# Designing an antibody Fv against a VCBS repeat-containing protein

Our target was a VCBS repeat-containing protein from Rhodobacterales, possibly a single domain of it. The site combined strands rich in aromatic side chains with the loops beside them.

The target sequence: MRRFALPALMLATTPALADMVGQPLATDLNGDRRAEVFTLQHNGDGSADLSITDTGGRGILAQDIAWIGGPGQEPELGLAPNGSVTLTSKNDSVGRNRWFLTLTIAWRDNAYRVAGYTYTWYDTLDLAAYGVCDINLLTGRGTARIGDAAAQPVTVPRGAPAVTDWKEAAFRLPPACQG

The starting Fv: VH: EVQLVQSGAEVKKPGASVKVSCKASGYTSTIEYMYWVRQAPGQGLEWIGEIFSLTGKANFNEKFKSRATLTVDTSTSTAYLELSSLRSEDTAVYYCARGGDTDYWGQGTLVTVSS VL: DIQMTQSPSSLSASVGDRVTITCKASQNIDDELAWFQQKPGKAPKGLIRSASELVSGVPSRFSGSGSGTDFTLTISSLQPEDFATYYCQQQYKDPWTFGQGTKVEIK

Every structure here was predicted, and each effect reflects a model's rating of the interface, not a measurement. Numbering is sequential along each chain, following no antibody scheme. Binder residues are labelled heavy or light, and all others are the target's.

At the start, the heavy chain covered F100, T120, Y122 and Y130 on the strands, while light CDR3 ran along the loop from S93 to G95. Both chains formed salt bridges with target R98.

1. We begin with heavy L54F and heavy T55P in CDR2, where the leucine lay against Y130 and the threonine against T120. Predicted binding was essentially unchanged, and we kept the starting design. The phenylalanine reached V132 as well as Y130, the proline moved to F100, and heavy K57 came near the like-charged K90. Any gains and costs may have cancelled.

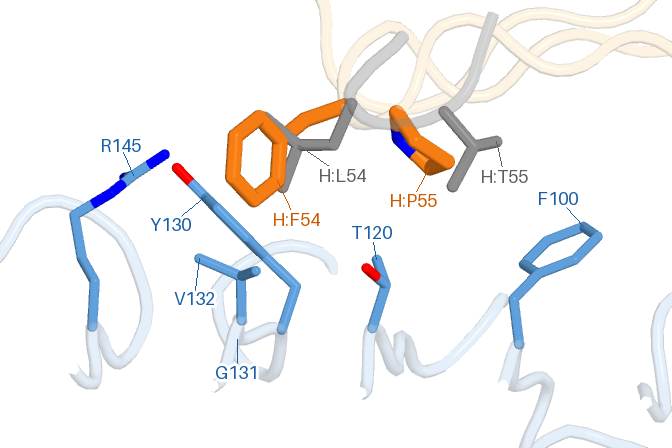
Heavy L54F and T55P near F100, T120, Y130 and V132, with old side chains gray, new ones orange and target residues blue. These views use one predicted model apiece and draw its polar contacts as dashes; the text goes by what most predictions agree on, which may be fewer bonds.

2. Next came heavy T55I, beside T120, with light D94N and light W96F in CDR3. The aspartate had a backbone hydrogen bond to S93 and a salt bridge to target R98, and the tryptophan touched T124. This variant ranked lower. The isoleucine added Y122, the asparagine held S93 without the salt bridge, and the phenylalanine left T124 for target R98. Heavy R98 also lost L127, so a looser hold on that loop may explain the drop.

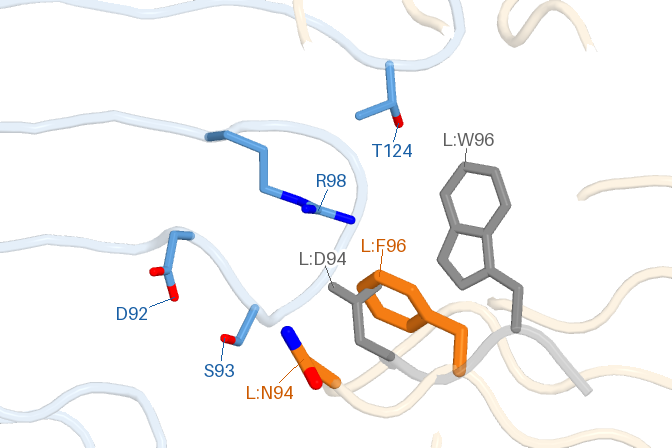
Light D94N and W96F with target D92, S93, R98 and T124.

3. We then come to heavy Y33F in CDR1 and light S50F in CDR2. The tyrosine sat against Y122, T124 and L127, while the serine only grazed R96 and L125. The calculation disfavored the pair. Light F50 made fuller contact with R96 and L125, but heavy F33 no longer reached L127. Either the missing hydroxyl or the added bulk could have been responsible.

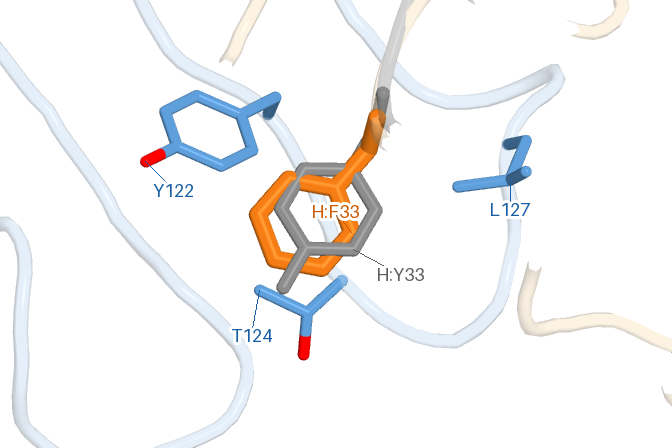
Heavy Y33F with target Y122, T124 and L127.

4. Now consider heavy E32A in CDR1 and heavy G99T in CDR3. The glutamate touched Y130 and lay near the acidic D148, and the glycine brushed L125 and L127. Predicted binding improved, and this became the best design so far. The alanine kept Y130 without the charge conflict, and the threonine settled against L125. Less repulsion and better packing are both plausible reasons, though neither mutation was tested alone.

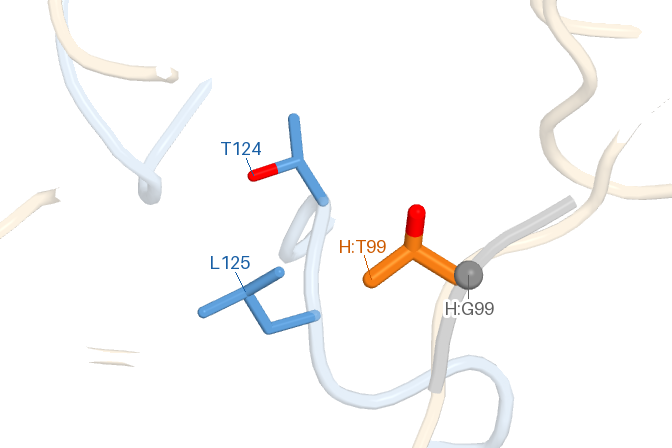
Heavy G99T with target T124 and L125.

5. On that background came heavy T30P, heavy Y33A and light W96F. The CDR1 threonine hydrogen-bonded to D148, the tyrosine met Y122 and T124, and the tryptophan also met T124. Predicted binding was greatly reduced. The proline lost the D148 bond and the alanine touched only L127, although the phenylalanine retained T124. Heavy Y35 and heavy E50 gained hydrogen bonds, but contacts with L125 fell away. Removing the tyrosine ring probably left a gap, adding to the other losses.

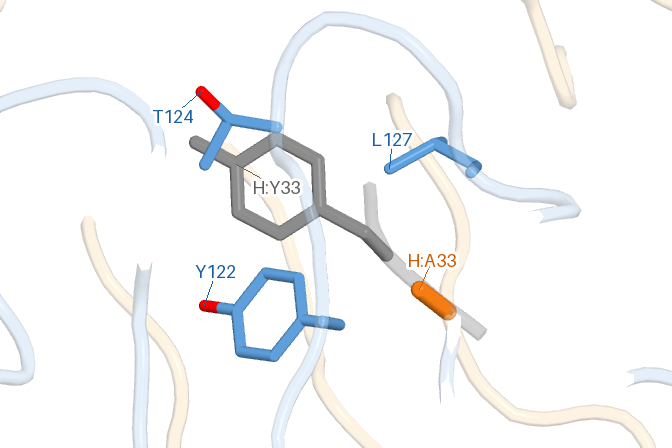
Heavy Y33A with target Y122, T124 and L127.

6. The next variant combined heavy Y33T, heavy L54M and heavy N59E. The tyrosine rested on Y122 and T124, the leucine on Y130, and the CDR2 asparagine hydrogen-bonded to the D92 backbone. It was predicted to bind more weakly. The methionine extended to G131 and V132, but the threonine kept only Y122, and the glutamate lost the hydrogen bond while placing negative charge beside D92. Repulsion and the missing ring likely outweighed the added contacts.

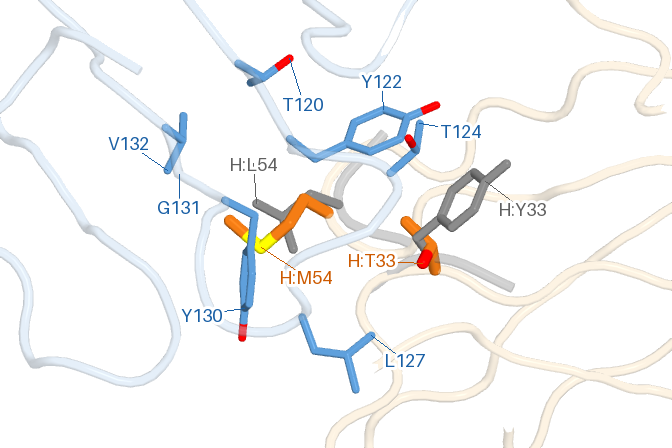
Heavy L54M and Y33T with target Y122, T124, Y130, G131 and V132.

7. Heavy D101G and light Y92Q changed both CDR3 loops. The aspartate had no lasting target contact, while the tyrosine leaned on target V94 and bonded to G95, backbone to backbone. The variant ranked far lower. The Fv shifted, with the glycine now hydrogen-bonding to I68 and the glutamine to target R98. Perhaps the tyrosine had anchored the pose, or the aspartate had supported the shape of its own loop.

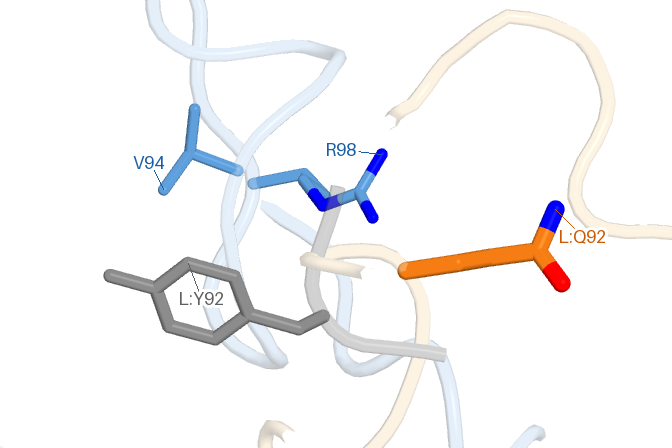
Light Y92Q with target V94 and R98.

8. Then came heavy A32P and, in CDR2, heavy K57N, at positions touching Y130 and F100 respectively. Predicted binding stayed about the same, and the pair was not kept. Both contacts survived, and the proline also reached L127. These positions apparently tolerated more than one kind of side chain.

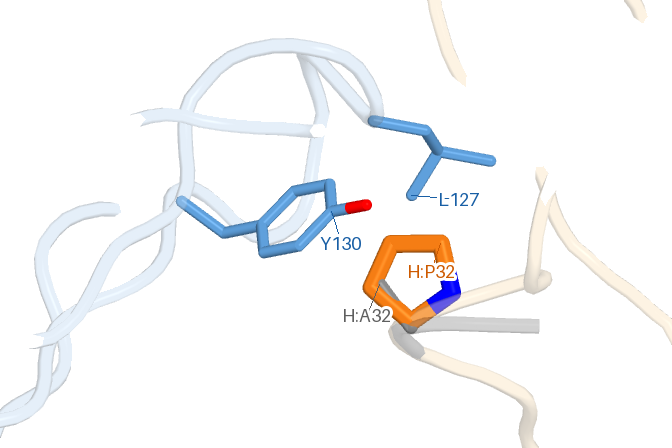
Heavy A32P with target L127 and Y130.

9. Heavy E50D shortened the CDR2 side chain that paired with target R98, and heavy T99I replaced the threonine against L125. The calculation strongly disfavored this variant. It gave no reliable pose, so we cannot read new contacts. Aspartate may have been too short to reach the arginine, or isoleucine may have fitted poorly.

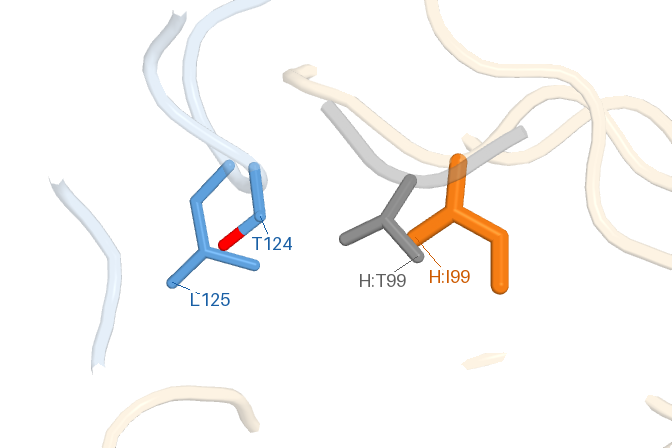
Heavy T99I, laid onto the earlier design's pose, with target T124 and L125.

10. Back in light CDR3, light D94Y replaced the partner of S93 and target R98, and light W96H replaced the ring against T124. Predicted binding was sharply reduced. Again the Fv could not be placed with confidence, so contacts offer no explanation. Crowding by tyrosine and the loss of tryptophan's broad surface are both possibilities.

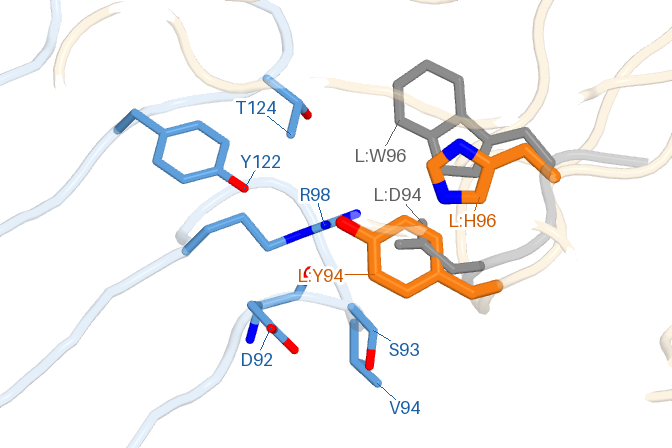
Light D94Y and W96H, laid onto the earlier design's pose, with target S93, R98, Y122 and T124.

11. Next were heavy G56D, heavy K57N and light D94V. The CDR2 glycine had no consistent contact, the lysine lay on F100, and the aspartate engaged S93 and target R98. This variant was predicted to bind more tightly and became the best design so far. Heavy D56 still had no stable partner, while heavy N57 kept F100 and hydrogen-bonded to D92. Light V94 held S93 without the salt bridge, and light E32 gained a bond to the R96 backbone. The new hydrogen bonds may have helped, but heavy K57N had brought no gain in variant 8, so the credit belongs to the combination.

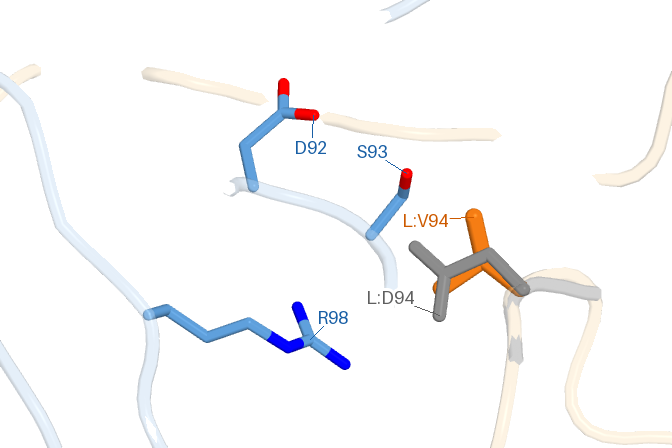
Light D94V with target D92, S93 and R98.

12. From there, heavy T30S and heavy A32P altered the threonine bonded to D148 and the alanine against Y130. The variant ranked about level and was set aside. The serine hydrogen-bonded to both D148 and Y130, and the proline stayed on Y130. Keeping a hydroxyl and a compact side chain probably preserved what mattered.

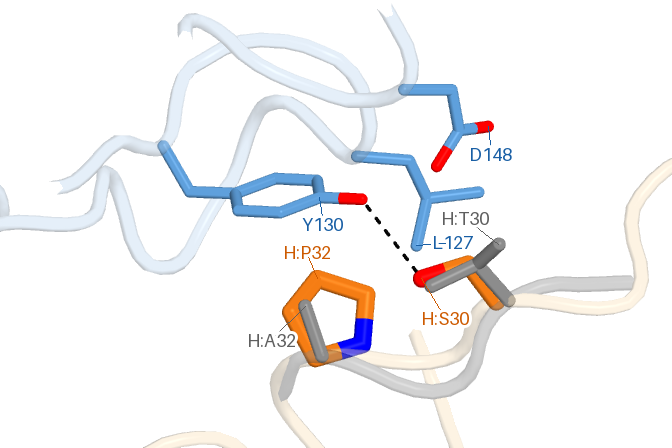
Heavy T30S and A32P with target L127, Y130 and D148.

13. Another variant carried heavy T28Y, heavy T99Y and light V94D. Heavy T28, in CDR1, hydrogen-bonded to D148, heavy T99 by now only skimmed T124, L125 and L127, and the valine held S93. Predicted binding was reduced. Heavy Y99 met L125 and made a backbone bond with L127, and the salt bridge to target R98 returned. However, heavy Y28 lost D148, and light K93 lost target V94. Those losses may have counted for more than the gains.

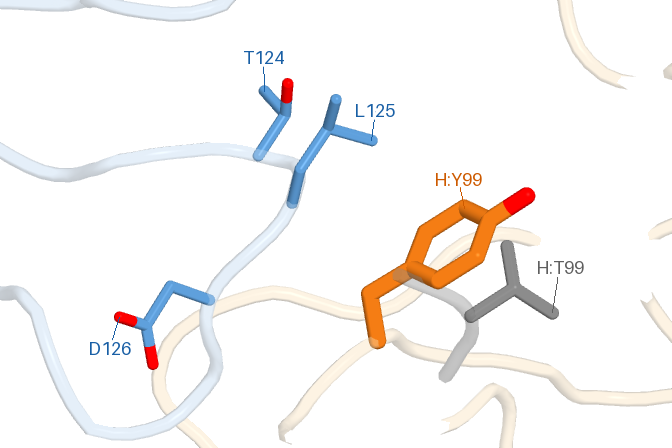
Heavy T99Y with target T124, L125 and D126.

14. Heavy T30F replaced a hydroxyl bonded to D148, and light Y92H replaced the ring against target V94. This variant ranked lower. The phenylalanine traded D148 for contact with Y130. The histidine kept the backbone bond to G95 but lost target V94, while light K93 and light E32 also lost packing on that loop. Weakening either region could account for the result.

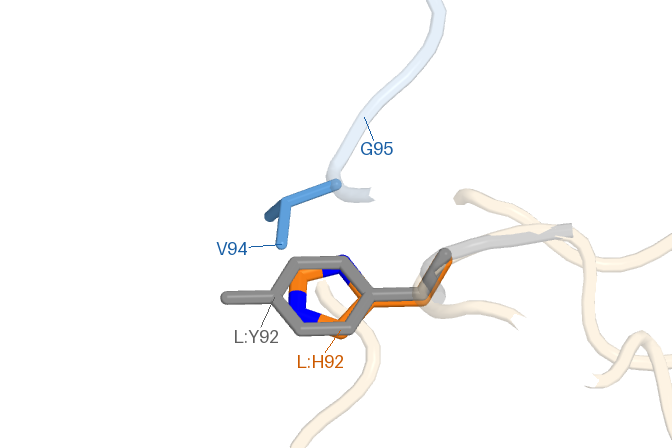
Light Y92H with target V94 and G95.

The best design overall was variant 11, carrying heavy E32A, G99T, G56D and K57N with light D94V. It ranked far higher than the start, and its interface was predicted with confidence.

Its sequence: VH: EVQLVQSGAEVKKPGASVKVSCKASGYTSTIAYMYWVRQAPGQGLEWIGEIFSLTDNANFNEKFKSRATLTVDTSTSTAYLELSSLRSEDTAVYYCARTGDTDYWGQGTLVTVSS VL: DIQMTQSPSSLSASVGDRVTITCKASQNIDDELAWFQQKPGKAPKGLIRSASELVSGVPSRFSGSGSGTDFTLTISSLQPEDFATYYCQQQYKVPWTFGQGTKVEIK

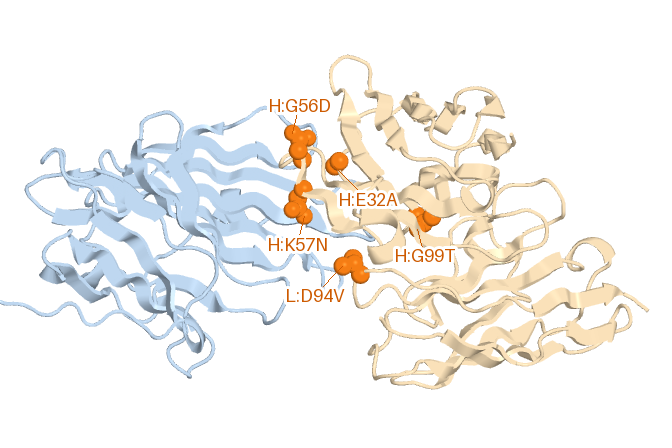
The final complex, with the target pale blue, the binder pale orange and side chains that differ from the start as orange spheres.

So what does this target want? The predictions favored aromatic side chains over its central patch: heavy Y33 on Y122 and T124, heavy F52 on T120, Y122 and Y130, and light W96 on T124. Along the S93 to G95 loop, they favored backbone hydrogen bonds from light CDR3, with light Y92 against target V94. Every variant replacing heavy Y33, light Y92 or light W96 ranked lower, though always alongside other mutations, and heavy F52 was never varied.

Near D148, the predictions favored small hydroxyl side chains at heavy 28 and 30 and a compact, neutral one at heavy 32. Near D92, they favored asparagines at heavy 57 and 59. Heavy E50 remained the partner of target R98, whereas the salt bridge from light 94 was dispensable, and valine served there. The calculations argue against acidic side chains beside D92 or D148, against shrinking the central rings, and against trading the hydrogen bonds to D148 for bulk.